Nanobody design against a bacterial Rrf2 family regulator

An exposed aspartate on one helix stands out at this site on the target, a bacterial Rrf2 family transcriptional regulator, where it meets two loops of the starting nanobody. All structures and binding effects here are model predictions, and experiments might show something different.

Target sequence: MFSQTTEYALRAMSCLALAPDQLVPTTTLAAMTKVPTNYLAKVLQQLAAANMITGRRGVGGGYRLARPADSITLLEIVNTVGTLQRITTCPLGLPNHGPNLCPLHRSMDNAAAAVIKMFDGVTLKNLIDQPNSLNKPLCDARATQDITVHGTLRVRNGVAVG

Starting nanobody: QVQLVESGGGVVQPGRSLRLSCAASGSVDSIYRMGWYRQAPGKQRELVASIGISTGTANYADSVKGRFTISRDNSKNTMYLQMNSLKPEDTAVYYCYAILYIPLPGGRYRTDIYWGQGTQVTVSS

Structure prediction before any mutation:
Amino acid sequence: MFSQTTEYALRAMSCLALAPDQLVPTTTLAAMTKVPTNYLAKVLQQLAAANMITGRRGVGGGYRLARPADSITLLEIVNTVGTLQRITTCPLGLPNHGPNLCPLHRSMDNAAAAVIKMFDGVTLKNLIDQPNSLNKPLCDARATQDITVHGTLRVRNGVAVG
Amino acid sequence: QVQLVESGGGVVQPGRSLRLSCAASGSVDSIYRMGWYRQAPGKQRELVASIGISTGTANYADSVKGRFTISRDNSKNTMYLQMNSLKPEDTAVYYCYAILYIPLPGGRYRTDIYWGQGTQVTVSS
């Protein structure tokens, strides 16, 4: 149903939502998402070009969400790295179809519409706030286990807090 | 490019209602989603509600569920926020926003966000 690029984009954005005010280095994000680093770099470049994330190069650099997680839907992410569109005209182009779809393309469009509506109804905030995310974490938190003695690393849902 | 004009703010007593409007102009066909943030003095800006323009799918902050209703009239390119059973903690500046899909080469999109100037809502006795 979804391309590998779309899957990796959704993983990356979900993991960034767990640390909304921190720049996350690409290597750390690759470990958190289980995405190969070179592939993840390409996905992050697409997300940055789409204004979904912002970043800084060099030592101490990385990426973070460009907007608050409650303003970003899953559908928005899907459409920045791929396409999920309704079928509005019959691809066969037959004159007697007009604005109506044949049974095959009507079924395909109904499926697309259902997925579009579902993903438009889910924000990144919704994901990180779900109660069951503690038992089924969004990211591999072990990639971020460096805890300072005098500071607090705070990441919500699926990653250590406190 | 989109311009957003809010209206409907004011001062009301607790338990009363207000209806906010946000009219969009410009590149309105590119709008993917519209919504409201609010900011009370000394607090961070928080999402109140949002609605997908083509889907009608609404999201609400927990603090307003059951009291506020977001809706759209696509023929007028206007979004509404009906605020019922207002409480003093709803006092804030309310900002309309819109998220646009901007086409990129290769069939992908960039998103841009636009903000209104804000409208004050004050709930006090």

Residues are numbered sequentially along each chain, without an antibody numbering scheme. The aspartate is target D120, initially met by binder Y32 and R33 in CDR1 and T55 and T57 in CDR2. The binder's framework residues Y37 and L47 sit against target D70, while CDR3 stretches across target A50, N51, R67, E76 and N79. Each design modifies the running best and is compared with it.

1. Y32A with I99R makes predicted binding much weaker. In CDR1, binder Y32 starts with hydrogen bonds to target T73 and D120, which alanine cannot supply. In CDR3, I99 grazes target R67, so arginine there may meet repulsion. The variant cannot be placed reliably, leaving both explanations as inferences.

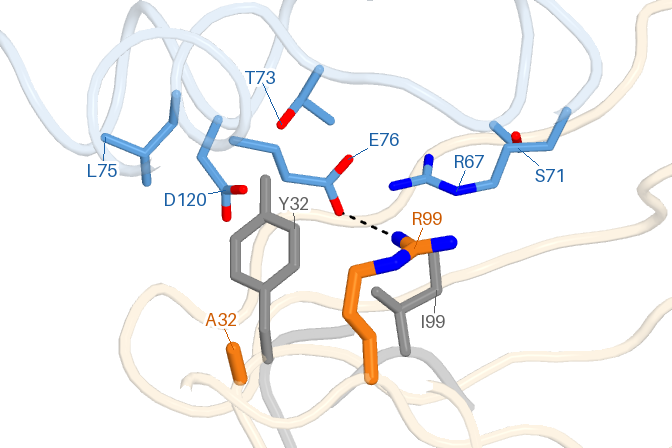
I99R and Y32A near target R67, T73, E76 and D120, with old side chains gray, new ones orange and target residues blue. In every panel, a dashed line is a polar contact in that particular model; the text goes by what most predictions agree on, which may be fewer bonds.

2. G52L and I113K are predicted to diminish binding sharply. Binder G52, in CDR2, skims target D120 and may have little room for leucine. In CDR3, lysine replaces a nonpolar neighbor of target R67 with a like charge. No trustworthy complex emerges to test either idea.

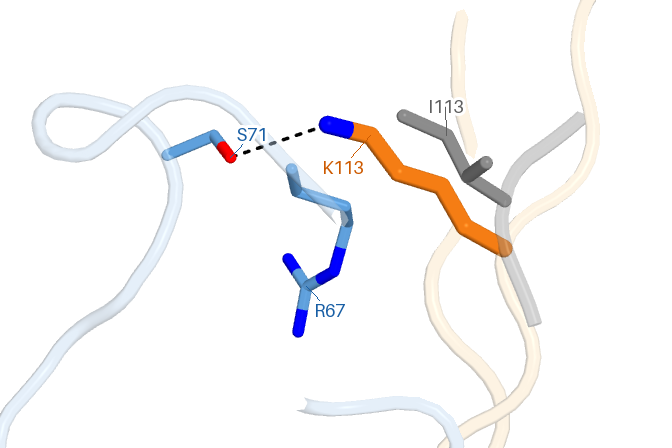
I113K beside target R67 and S71.

3. With I99E and T111L, predicted binding is far weaker. Binder T111, in CDR3, holds target A50 and N51 through its backbone and also hydrogen-bonds to R67 and E76. Leucine lacks its hydroxyl, while glutamate at 99 could be repelled by target E76. The binding geometry is uncertain.

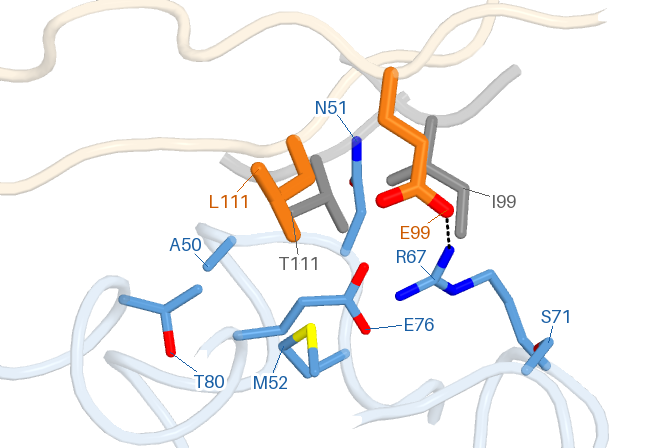
T111L and I99E among target A50, N51, R67 and E76.

4. I99V plus T111V gives weaker predicted binding. Binder V111 keeps the backbone bonds and touches target M52, but the bonds to R67 and E76 disappear. V99 only brushes target E76, and binder Y37 loses its bond to target D70. Since valine resembles threonine in shape, the missing hydroxyl is a plausible cost, though it is not tested alone.

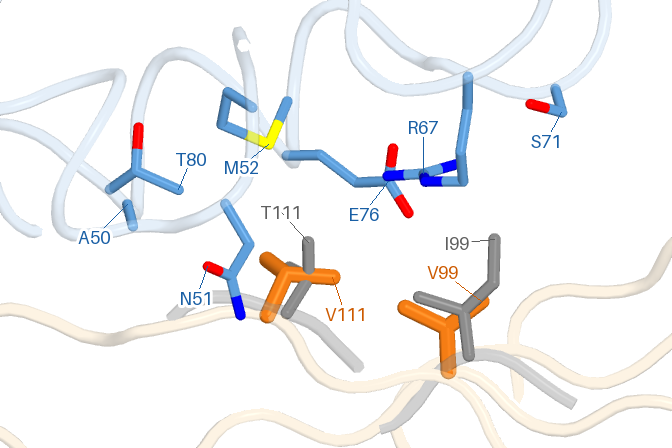
T111V and I99V with target A50, N51, M52, R67 and E76.

5. Y32D and R33Q leave predicted binding much weaker. Binder R33 forms a salt bridge with target D120, which neutral glutamine cannot replace, and aspartate at 32 brings negative charge toward target E76 and D120. The model finds no dependable arrangement, but a charge mismatch is a reasonable guess.

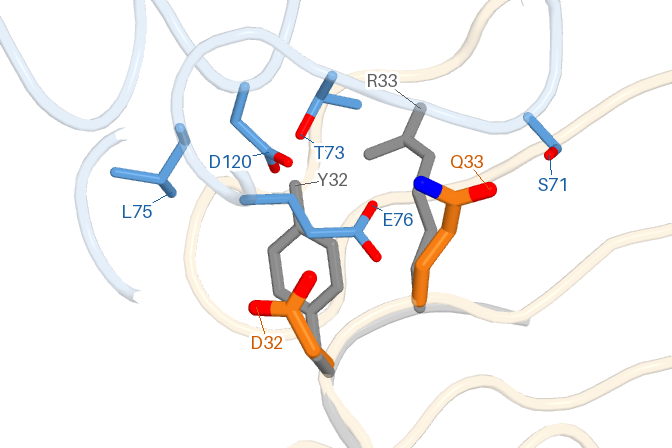
Y32D and R33Q, overlaid on the earlier design's pose, near target T73, E76 and D120.

6. Combining G52A with T111A is predicted to diminish binding greatly, and the nanobody's placement becomes unclear. Alanine removes the hydroxyl that binder T111 offers target R67 and E76, and even a methyl group at 52 might crowd the approach to target D120.

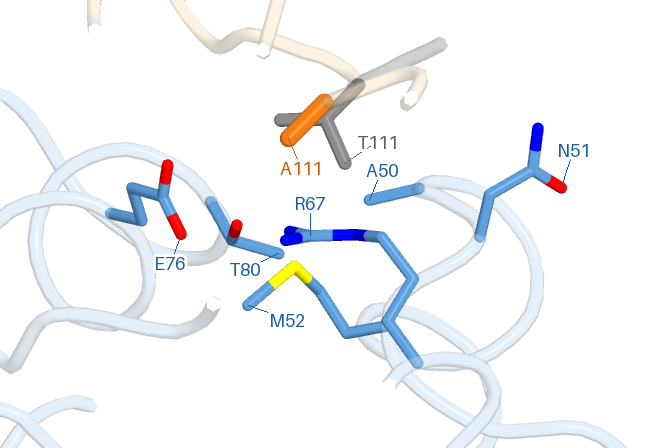
T111A near target A50, N51, R67 and E76.

7. R110Y and I113M are predicted to boost binding. These CDR3 positions keep their target partners: A50 and N51 for Y110, and R67 for M113. An aromatic ring and a flexible methionine may fit those surfaces better. Binder I99 now leans on target R67, and binder N59 and Y101 bond to the backbones of target D120 and E76, respectively. The gain comes despite binder Y32 losing its bond to target T73, and T111 its bond to R67. Both mutations enter the running best.

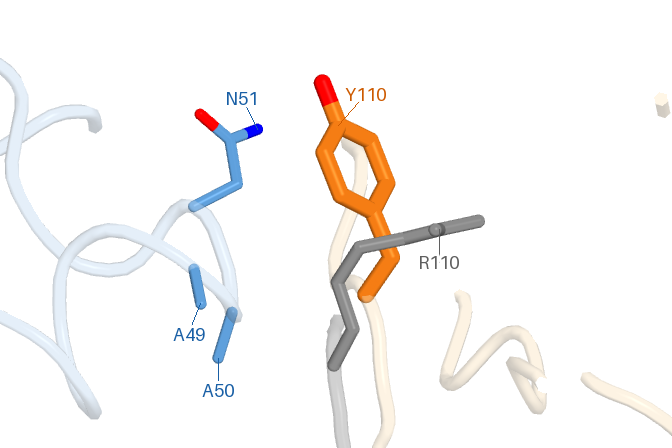
R110Y against target A49, A50 and N51.

8. Predicted binding is far weaker with R33Y and T57R. Binder Y33 hydrogen-bonds to target T73 and D120 but cannot form the salt bridge. Position 57, previously resting against D120, now bonds to the backbone of target K117 while bringing arginine close to that lysine's positive charge. The new bonds apparently fail to offset the poorer electrostatics.

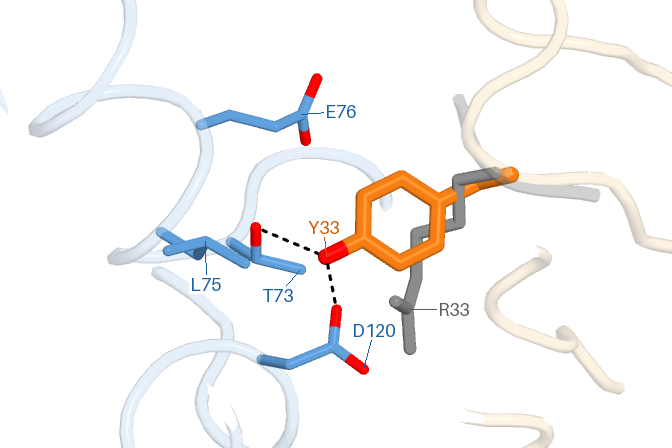
R33Y beside target T73, E76 and D120.

9. I99L together with Y109H makes predicted binding stronger. Binder L99 stays against target R67, and H109 in CDR3 grazes target A50 as the tyrosine does. Binder Y32 gains a hydrogen bond to target E76, while Y101 loses its hold on that residue. The mutated positions' own contacts do not explain the gain, which may reflect loop adjustment. Both mutations carry forward.

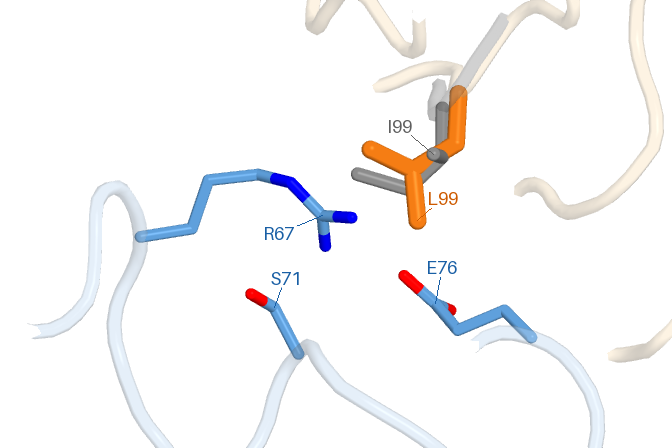
I99L near target R67, S71 and E76.

10. N59D and Y101Q are predicted to diminish binding severely. In CDR2, binder N59 bonds to the backbone of target D120 and rests against G121. Aspartate gives up both, perhaps because it cannot donate a hydrogen bond, and only skims target T123 and N126. Q101, like the tyrosine, makes glancing contacts near target E76 and N79. New CDR3 contacts around target N79, V81 and T83 do not compensate.

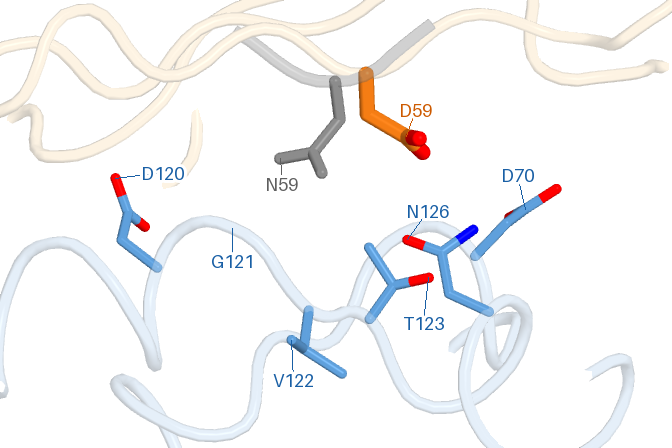
N59D with target D120, G121, T123 and N126.

11. For L99R with Y101K, predicted binding is much weaker, and no reliable complex forms in the model. Binder L99 lies against target R67 and Y101 brushes target E76. Any attraction of lysine to E76 may be outweighed by placing arginine beside R67, a feature shared with design 1.

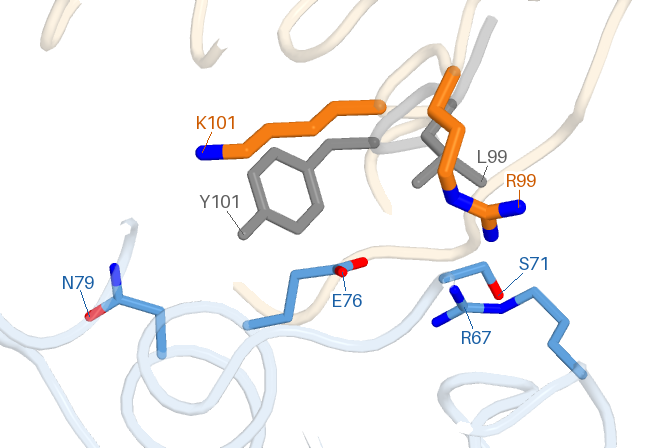
L99R and Y101K near target R67, E76 and N79.

12. L99M and Y101F produce far weaker predicted binding. Binder M99 still rests against target R67, and F101 makes closer contact with target N79 than the tyrosine does. These contacts do not account for the drop. Leucine's shape or tyrosine's hydroxyl may help organize CDR3.

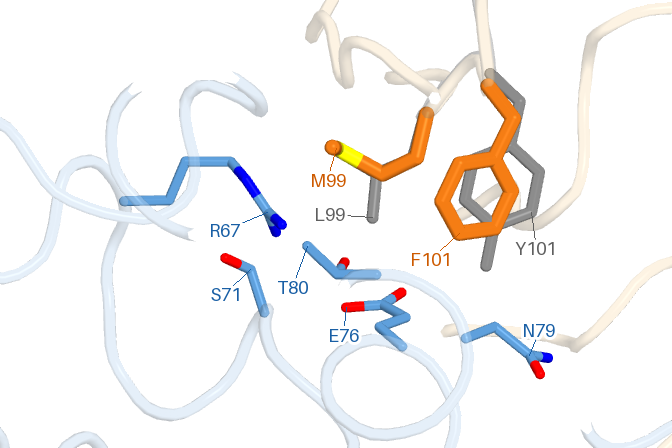
L99M and Y101F beside target R67, E76 and N79.

13. G52F with Y101H is predicted to diminish binding greatly. Phenylalanine adds a large ring where binder G52 approaches target D120, and histidine shortens the side chain near target E76 and N79. Crowding at 52 is plausible, but the complex is too uncertain to show it.

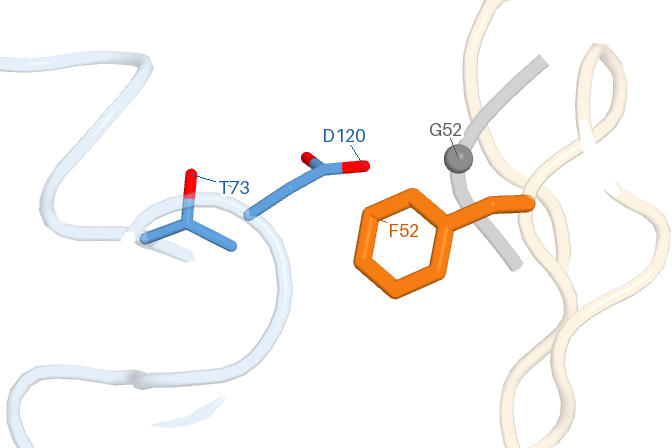
G52F near target T73 and D120.

14. G52L and N59G make predicted binding far weaker. Neither binder position keeps a stable contact, so the bond from N59 to the target D120 backbone is gone. Binder R33 loses its bond to that backbone too, and T55 its bond to D120. Leucine may push the loops away from this helix, although removing the asparagine could also loosen them.

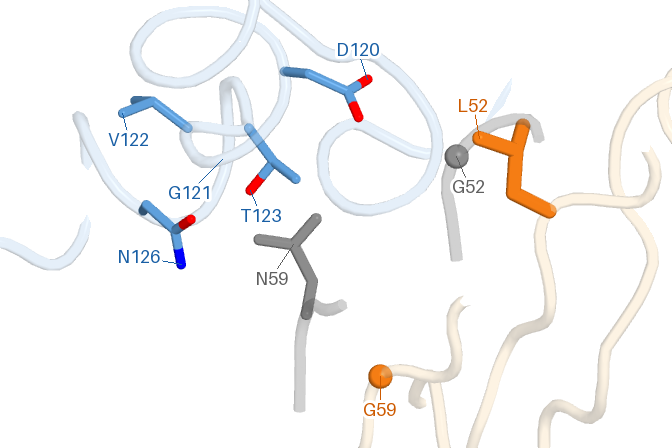
N59G and G52L with target D120, G121 and N126.

15. Predicted binding is weaker after L99I and Y110N. Binder I99 touches target R67 and S71, while the smaller N110 keeps target N51 but loses A50. The bond from binder Y32 to target E76, which arrives with L99 in design 9, disappears. This suggests that leucine supports that bond, though losing the ring at 110 may also matter.

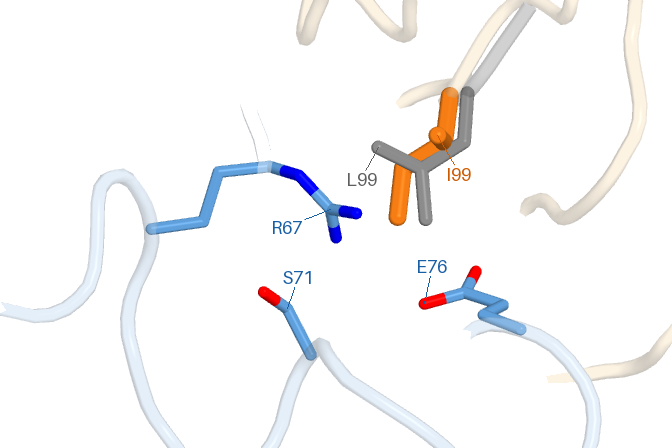
L99I among target R67, S71 and E76.

16. R33V plus Y101I is predicted to diminish binding sharply, leaving the binding mode unresolved. Valine at binder 33 has neither the reach nor the charge to pair with target D120, and isoleucine at 101 removes the ring and hydroxyl near target E76 and N79. Losing the salt bridge is a likely contributor, as in designs 5 and 8.

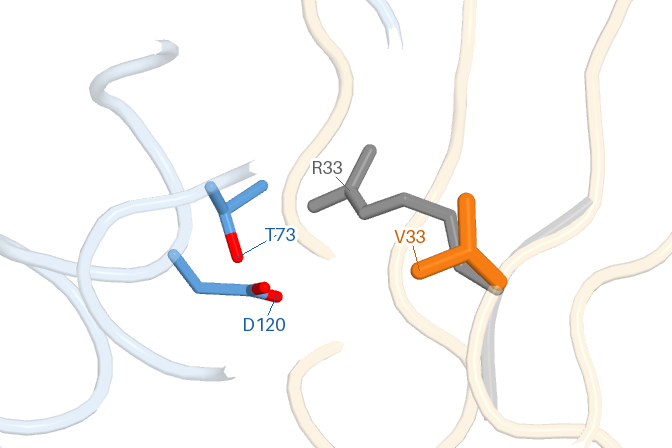
R33V, overlaid on the earlier design's pose, near target T73 and D120.

17. With T57A and A58T, predicted binding is stronger. In CDR2, binder A57 stays against target D120, and T58 brushes target G121 where alanine has no lasting contact. Binder N59 trades its bond to the D120 backbone for bonds to the target G121 backbone and N126. A small shift of the loop may seat this asparagine better. Both mutations are kept.

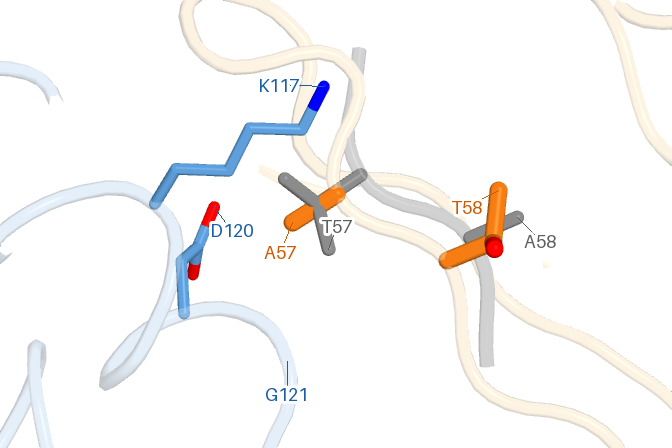
T57A and A58T beside target K117, D120 and G121.

Design 17 is the best overall, carrying T57A, A58T, I99L, Y109H, R110Y and I113M. Its interface is modelled with confidence, and its predicted binding is far stronger than that of the starting nanobody.

Final nanobody: QVQLVESGGGVVQPGRSLRLSCAASGSVDSIYRMGWYRQAPGKQRELVASIGISTGATNYADSVKGRFTISRDNSKNTMYLQMNSLKPEDTAVYYCYALLYIPLPGGRHYTDMYWGQGTQVTVSS

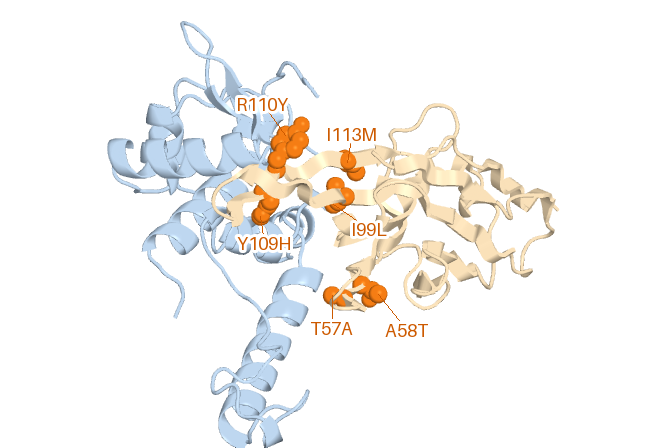
The final complex, with the target pale blue, the binder pale orange and side chains that differ from the start shown as orange spheres.

Because the mutations come in pairs, preferences at single positions remain inferences. Around target D120, the predictions favor a positive charge at binder 33, a hydroxyl at T55 and a small residue at 57, with N59 bonding to target G121 and N126. Against target R67, they favor nonpolar side chains, specifically binder L99 and M113, with Y32 bonding to both R67 and E76. Binder T111 anchors CDR3 to target A50 and N51, largely through its backbone, with aromatic Y110 alongside, and framework Y37 and L47 cover target D70.

The predictions argue against charged residues at binder 99, lysine at 113, aspartate at 32 or 59, and arginine at 57 near target K117. They also favor leaving binder R33, G52, Y101 and T111 alone: every design that replaces one has weaker predicted binding, even though G52 and Y101 make little direct contact.